# Mutations in a minibinder against a Shewanella YagK/YfjJ domain-containing protein

The target was a YagK/YfjJ domain-containing protein from Shewanella.

Target sequence: MAKNFIDQFFNMLSHYKRVHVIRFDLHQRDYNPDNSRMTKFIRRLKKRLIAKYKLIRIGYCWVREQDTAAAQHYHYVLFLDQRVVNYPHKVLSIIAEVWQQMAGFSYTPKHCYYNVTRDDYLTMLKVVYRISYFAKVKGKGNRPPQTKDYSTSRIRYKS

Starting binder sequence: VDEEELRELMIRWVELIMEGPEENQKEIIELLEKIAKMMGKPDPKLPKELLEEIKEHFKKPEEE

This is the structural model for those sequences.
Amino acid sequence: MAKNFIDQFFNMLSHYKRVHVIRFDLHQRDYNPDNSRMTKFIRRLKKRLIAKYKLIRIGYCWVREQDTAAAQHYHYVLFLDQRVVNYPHKVLSIIAEVWQQMAGFSYTPKHCYYNVTRDDYLTMLKVVYRISYFAKVKGKGNRPPQTKDYSTSRIRYKS
Amino acid sequence: VDEEELRELMIRWVELIMEGPEENQKEIIELLEKIAKMMGKPDPKLPKELLEEIKEHFKKPEEE
């Protein structure tokens, strides 16, 4: 899990010298045993972001926080071309709109973004630590057997 | 910079932190120093300062 998240971050850096990283949470009112709503959410979000920003690649990772049968929530990270998106506010508004239209609510944690360049190893390490911490806090064994804990984009390393 | 080596060092660094930042403090600092030198930006204070931020994070309630 953590390795897959780190791979998506580095693969985005292979395409872009500067990457904008956005951290947010998605909450929902009702429990769902599967994660099919995340497939719909990311498809709708990508459509909106591509239309607004003309993005070529959108990197993402999410992990489900597993509670009892109560409603789950999702920890999310986006990786975007910083030359196009260098500040998170409009993207976070779009995220909130898309998820609210799906009867959810979003939450923006403290320190919700990073601007990372390839030569800025300190910010890289902070991002790598932050996304690995999400992997550590994933489900504690109360999820249904078929439920996947996480997903990522499939950005390939630039060859 | 060898991007493959850098990636592997950062993965190892994460693994050590996930195992326990207190128990693995020496190796964590050594890896940070190696990464900084590899990037051409050695700063003897910087790896130690980052480790203290990580330790504080583990003492606090889970934050998002």

All structures and binding effects described here were computed, and they would need to be confirmed by experiment.

## Helices 1 and 3 against the target's helical face

Under I17K, the binder's predicted affinity moved sharply downward. Ile17, in binder helix 1, had rested against target Tyr129, whereas the lysine variant could not be placed reliably on the target. A charge was probably poorly tolerated at this hydrophobic contact. The starting design remained the parent sequence.

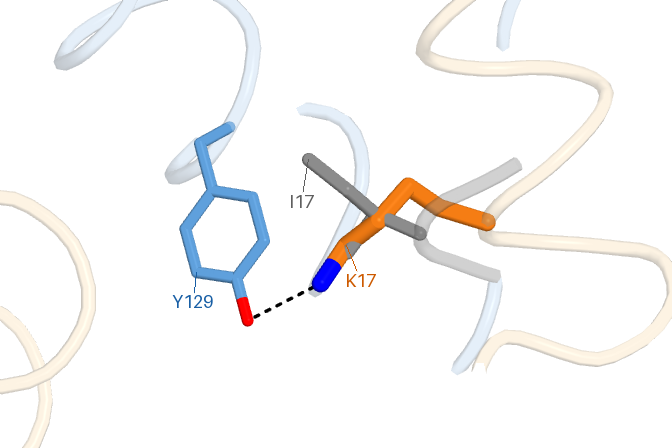
I17K is shown beside target Tyr129, with the old side chain in gray, the new one in orange and the target in blue. Only one of the repeated predictions is pictured each time, with dashes for its possible hydrogen bonds; the description keeps to bonds found in a majority of the models.

The modelled interaction between the target and the L50F variant benefited. In binder helix 3, Leu50 had contacted target Leu125, and phenylalanine extended that contact to Leu122 and Lys126. The ring plausibly fitted this largely nonpolar patch better than leucine had, although size need not have been the reason. This candidate became the parent sequence.

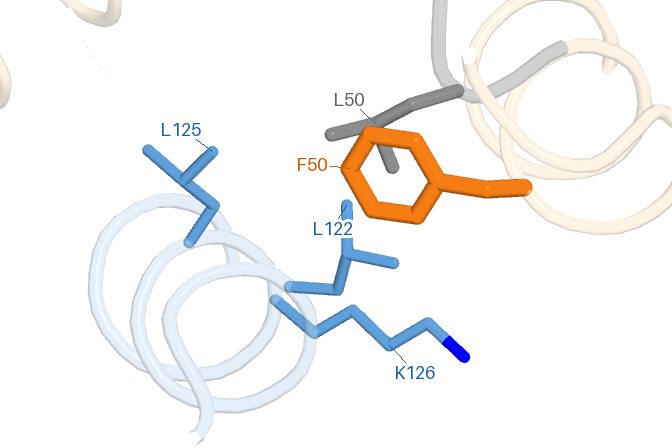
L50F is shown with target Leu122, Leu125 and Lys126.

The predicted outcome of K41R+F50Y+E62Y was a loss of binding. Binder loop residue 41 exchanged a hydrogen bond to the backbone of target Asp119 for a salt bridge with that residue, while Tyr62 only grazed the target. Tyr50 hydrogen-bonded to the backbone of target Leu122 but gave up the packing against Leu125 and Lys126. The new polar contacts may not have repaid the lost packing, but no single mutation could be blamed. None was kept.

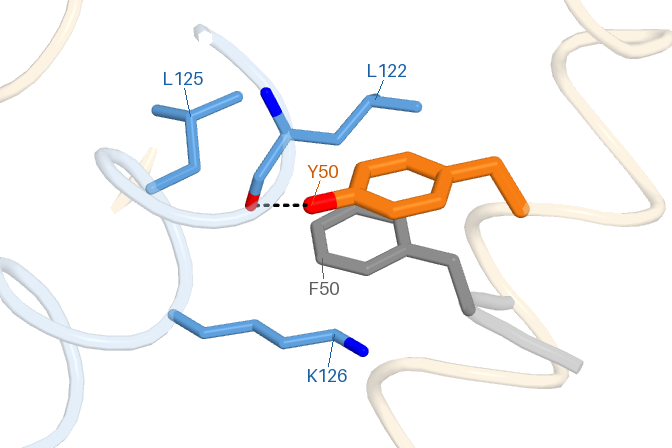
F50Y is shown with target Leu122, Leu125 and Lys126.

With R7Y+E53A+E62D, the binder's computed affinity fell steeply, and the bound arrangement became too uncertain to read. In the parent sequence, binder Arg7 had paired with target Asp7 and lain against Phe10, and binder Glu53 had paired with target Lys126. Binder Glu62 had made little contact. Removing these salt bridges together, or forcing a ring into position 7, might have caused the decline. The candidate was discarded.

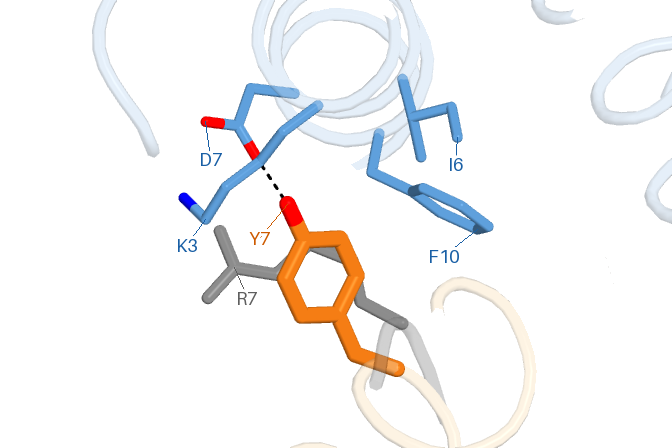
R7Y is shown with target Lys3, Ile6, Asp7 and Phe10.

When E3L was engineered into the binder, it was predicted to be a tighter partner. Glu3, near the start of helix 1, had offered only a hydrogen bond to target Tyr157. Leucine instead nestled against target Phe10, Leu13, Ser14 and Tyr157, and binder Leu6 came to rest on target Met124. A nonpolar side chain near Phe10 apparently suited this site better than a carboxylate. E3L joined L50F in the parent sequence.

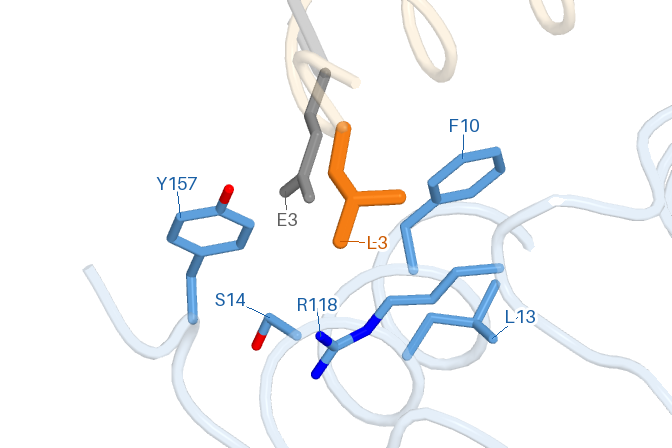
E3L is shown with target Phe10, Leu13, Ser14, Arg118 and Tyr157.

## The surface from Tyr121 to Tyr133

Under I35H, predicted affinity dropped substantially. In binder helix 2, both isoleucine and histidine lay against target Tyr121, although binder Val14 lost its contact with target Tyr129, and binder Ile54 its contact with Lys126. These shifts hardly explained so large an effect. The polar imidazole may have been costly to bury or may have disturbed the binder's helical packing. Ile35 was retained.

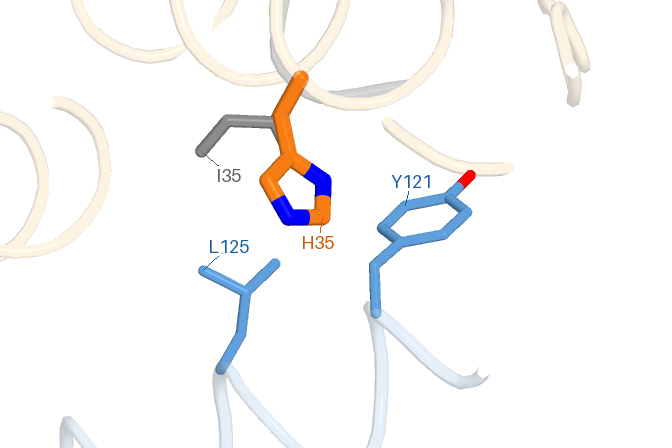
I35H is shown with target Tyr121 and Leu125.

The computed interaction of the W13F variant with the target was essentially unaffected. Phenylalanine preserved the contact that Trp13, in binder helix 1, had made with target Leu125. Binder Leu32 also reached Leu125, while binder Val14 left target Tyr129. The smaller aromatic ring seemed adequate in this background, but the parent sequence kept tryptophan.

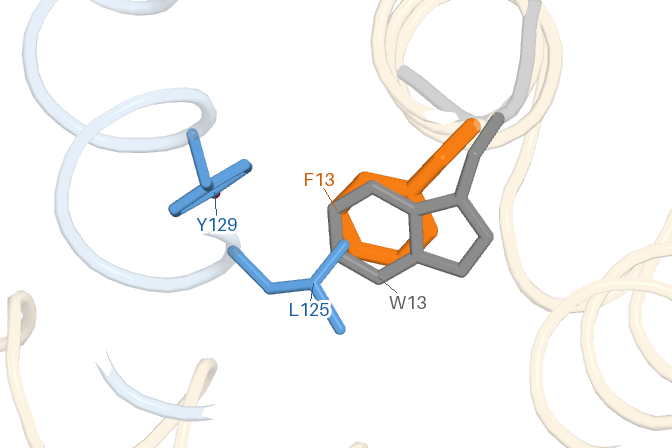
W13F is shown with target Leu125 and Tyr129.

E4D+R7N+E64L produced no real change in predicted binding. Binder Asp4 stayed against target Tyr157, and binder Asn7 replaced the salt bridge to target Asp7 with a hydrogen bond while still touching Phe10. The binder's last residue, formerly hydrogen-bonded through its backbone to target Arg23 and His75, moved as leucine onto Tyr129, Arg130 and Tyr133. The salt bridge at position 7 thus appeared replaceable, at least in this combination. The mutations were not adopted.

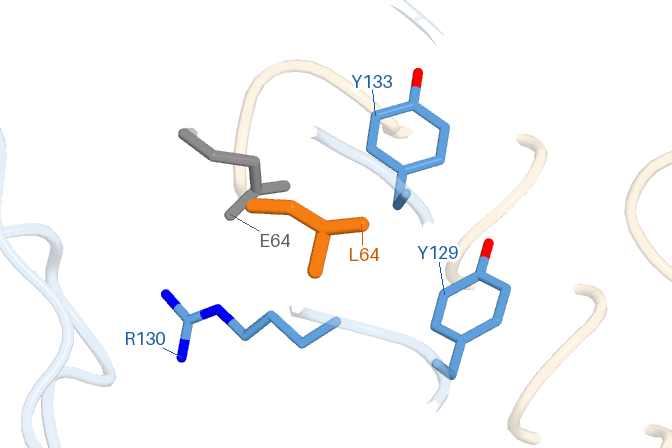
E64L is shown with target Tyr129, Arg130 and Tyr133, with the old binder superimposed on the new pose.

The binder was next modified through F50I, and its predicted affinity held steady. Isoleucine only brushed target Tyr121 and Leu122, giving up the ring's broader contact. Meanwhile, binder Ile54 shifted from target Lys126 to Leu125, and binder Asp43 hydrogen-bonded to target Tyr121. These adjustments may have compensated, and an aromatic ring was evidently not essential here. Phe50 stayed in the parent sequence.

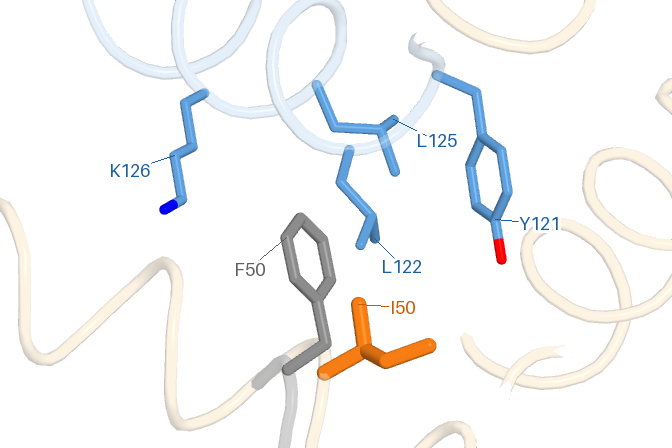
F50I is shown with target Tyr121, Leu122, Leu125 and Lys126.

With M39F+L51Y+F58Y, the target was expected to find the binder a tighter partner. Phe39, in binder helix 2, contacted target Asp119 and Tyr121 as methionine had. In helix 3, position 51 still made no lasting contact, and Tyr58 sat more loosely against target Tyr129 than phenylalanine had.

Elsewhere, binder Trp13 reached target Val128, binder Leu32 reached Leu125, and binder His57 hydrogen-bonded to Tyr129, while binder Glu53 and Ile54 let go of Lys126. The gain may have come from this resettling of the helices, but it could not be assigned to any one mutation. All three entered the parent sequence.

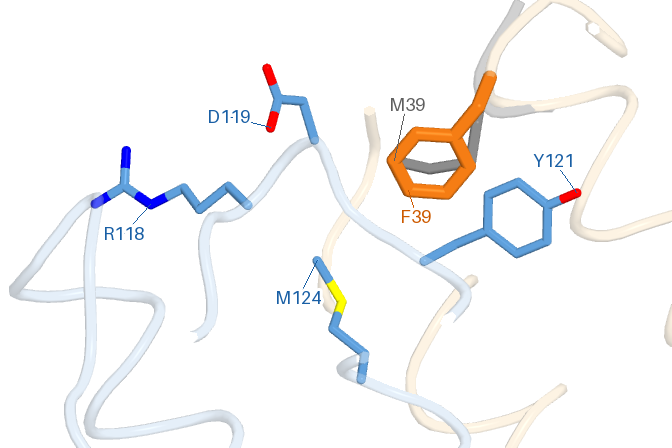
M39F is shown with target Arg118, Asp119, Tyr121 and Met124.

## Helix 1 and the rim of the interface

Under E4Q, the computed affinity did not move appreciably. Glutamine lay against target Tyr157 just as binder Glu4 had, which suggested that this contact did not depend on a negative charge. The parent sequence was unchanged.

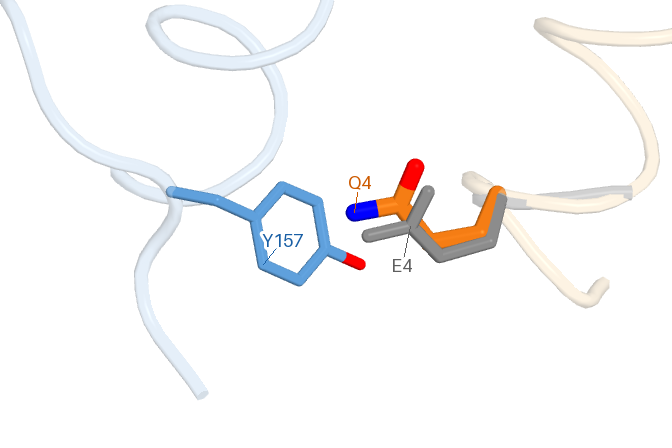
E4Q is shown with target Tyr157.

The predicted interaction between the target and the I11V+W13F+P61F variant suffered. Binder Val11 maintained contact with target Ile6, but Phe13 touched only Leu125, where tryptophan had also covered Val128 and Tyr129. In the binder's tail, position 61 moved from target Tyr133 to Arg130, and binder His57 lost its hold on Tyr129.

W13F alone had been neutral earlier, when Trp13 made less contact. The smaller ring may have mattered more in this background, or the loss of proline may have unsettled the tail. The candidate was set aside.

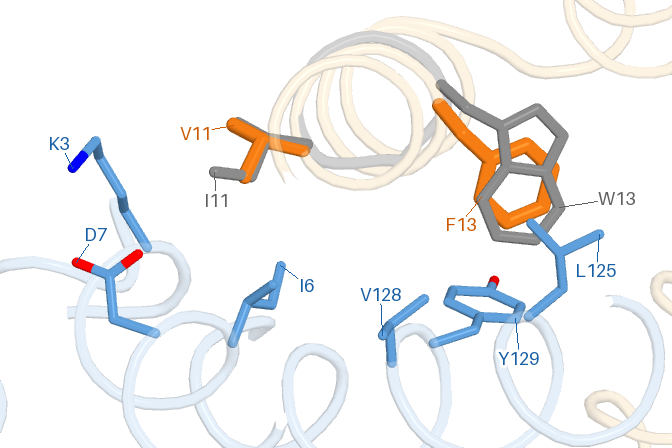
W13F and I11V are shown with target Lys3, Ile6, Asp7, Leu125, Val128 and Tyr129.

The modelled outcome of L3M was no real change in binding. Methionine kept the contact with target Phe10 but not those with Leu13 and Ser14, and binder Glu4 left target Tyr157. Hydrophobic cover of Phe10 therefore seemed to be the main contribution of position 3. Leucine was retained.

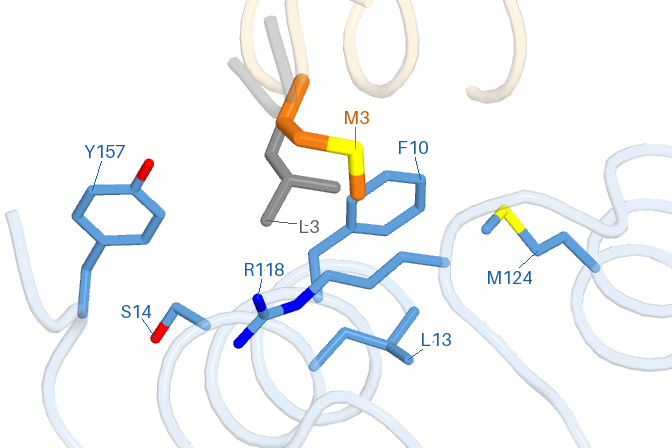
L3M is shown with target Phe10, Leu13, Ser14, Arg118, Met124 and Tyr157.

After F39Y, the binder's predicted affinity stayed level. Tyrosine kept the contacts with target Asp119 and Tyr121, and it also touched Arg118 and hydrogen-bonded to its backbone. However, binder Trp13 withdrew from target Val128, and binder Leu32 from Leu125. This edge of the site accommodated a hydroxyl, but the lost packing possibly offset any benefit. The mutation was not carried forward.

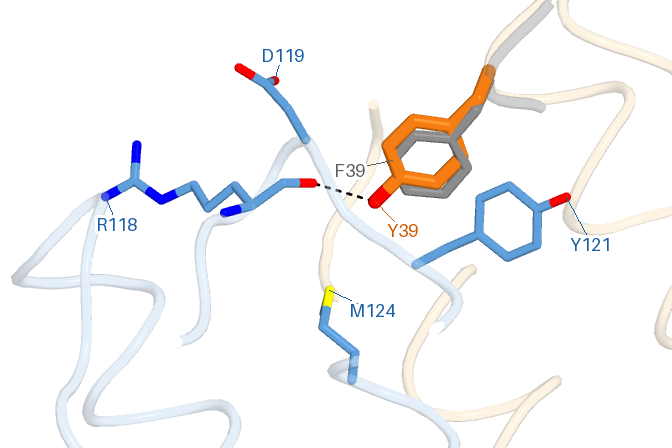
F39Y is shown with target Arg118, Asp119, Tyr121 and Met124.

## Helix 3, the tail and the ends of helix 1

With L46P engineered in, the binder was predicted to be a looser partner. Leu46, early in helix 3, had pressed against target Leu122, which proline scarcely reached. Binder Trp13 also lost target Val128, and binder His57 lost its hydrogen bond to Tyr129. Proline probably removed useful packing and, lacking a backbone NH, may have altered the start of the helix. Leu46 was kept.

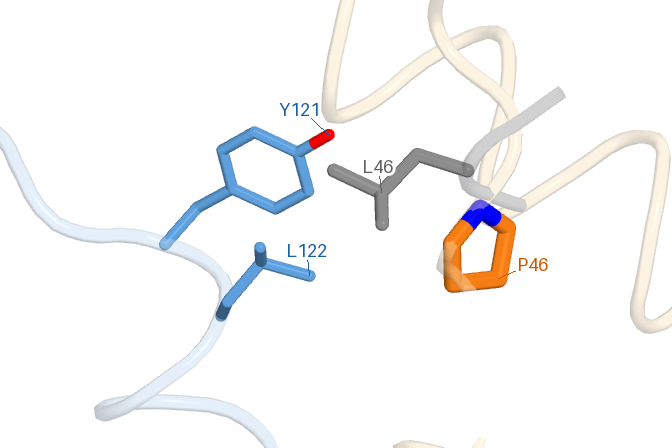
L46P is shown with target Tyr121 and Leu122.

Under E64M, predicted affinity remained about the same. The binder's terminal glutamate had only skimmed the target around Arg23, Asp25 and His75, whereas methionine settled on Tyr129 and Tyr133. As with leucine earlier, the tail relocated without evident benefit, which suggested a mobile end that contributed little. The parent sequence kept Glu64.

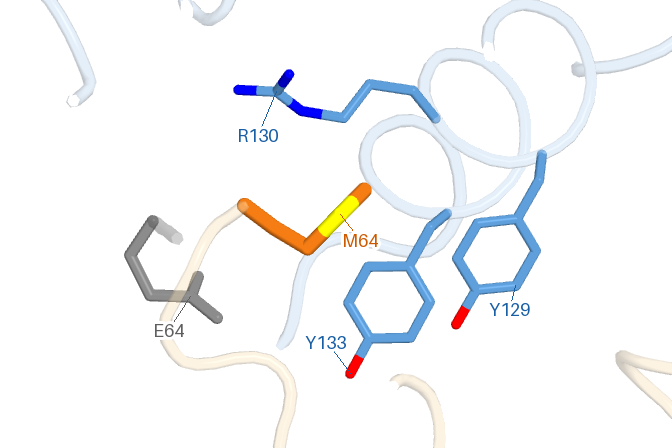
E64M is shown with target Tyr129, Arg130 and Tyr133, with the old binder superimposed on the new pose.

The computed interaction between the target and the F50V variant weakened. Valine contacted target Leu122 but not Leu125 or Lys126. Binder Leu46 lost target Leu122, binder Trp13 lost Val128, and the hydrogen bond from binder His57 to Tyr129 disappeared, although binder Glu53 regained its salt bridge with Lys126. Isoleucine had been tolerated in an earlier background, so valine may have been just too small to support the surrounding packing. Phe50 was retained.

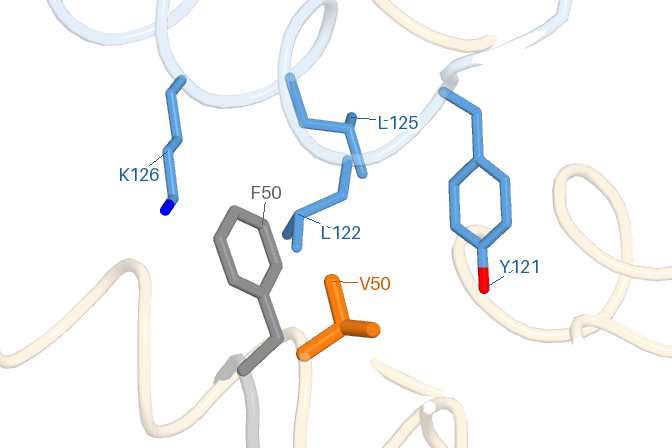
F50V is shown with target Tyr121, Leu122, Leu125 and Lys126.

The predicted outcome of L3M+I11V+L46V was no real change in binding. Binder Met3 held target Phe10 while losing Leu13 and Ser14, Val11 stayed on target Ile6, and Val46 stayed on target Leu122. Each position remained hydrophobic and kept its main partner, which probably explained the tolerance. The candidate did not replace the parent sequence.

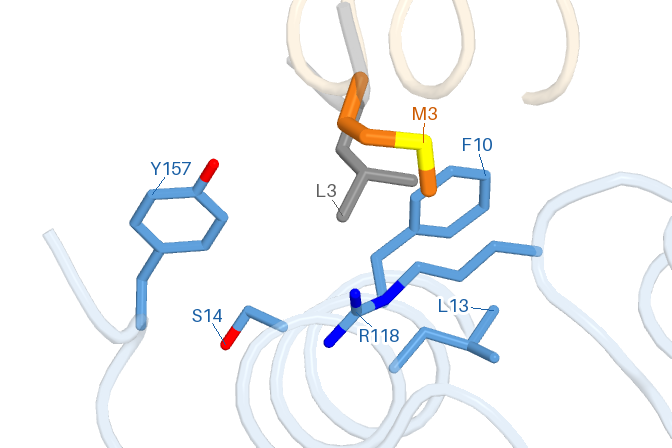
L3M is shown with target Phe10, Leu13, Ser14, Arg118 and Tyr157.

## The complete interface

The best design carried E3L+M39F+L50F+L51Y+F58Y. It was predicted to bind far better than the starting design, and its interface was modelled with confidence.

Final binder sequence: VDLEELRELMIRWVELIMEGPEENQKEIIELLEKIAKMFGKPDPKLPKEFYEEIKEHYKKPEEE

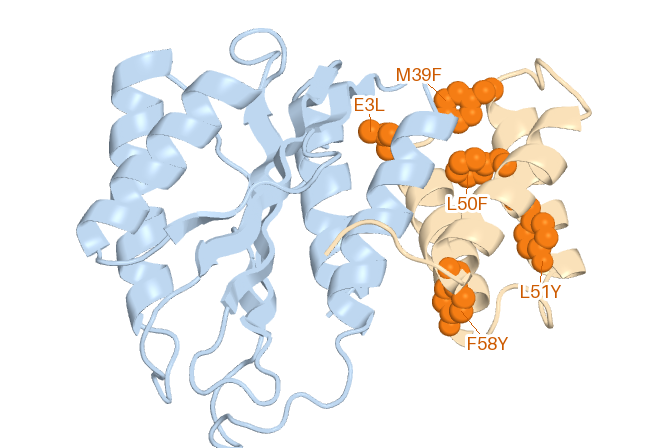
The final complex is shown with the target in pale blue, the binder in pale orange and the side chains that differ from the start as orange spheres.

The predictions favored broad hydrophobic coverage of target Phe10 and the helical face from Tyr121 to Tyr129. Binder position 3 did best with leucine or methionine against Phe10, beside an Arg7 that paired with target Asp7. Binder Met10, Trp13, Val14 and Ile17 covered the stretch from target Met124 to Tyr129, with an aromatic residue at 13 and a nonpolar one at 17. Target Tyr121 was best served by isoleucine at binder position 35, with phenylalanine or tyrosine at 39. Around target Leu122 and Leu125, the models favored leucine or valine at binder position 46 and phenylalanine or isoleucine at 50.

Binder positions 4 and 64 appeared permissive, and added hydrogen bonds or salt bridges did not reliably improve predicted binding. The predictions argued against lysine at 17, histidine at 35, proline at 46 and valine at 50. They also disfavored tyrosine at 7 or 50 and phenylalanine at 61, although these were tested only alongside other mutations.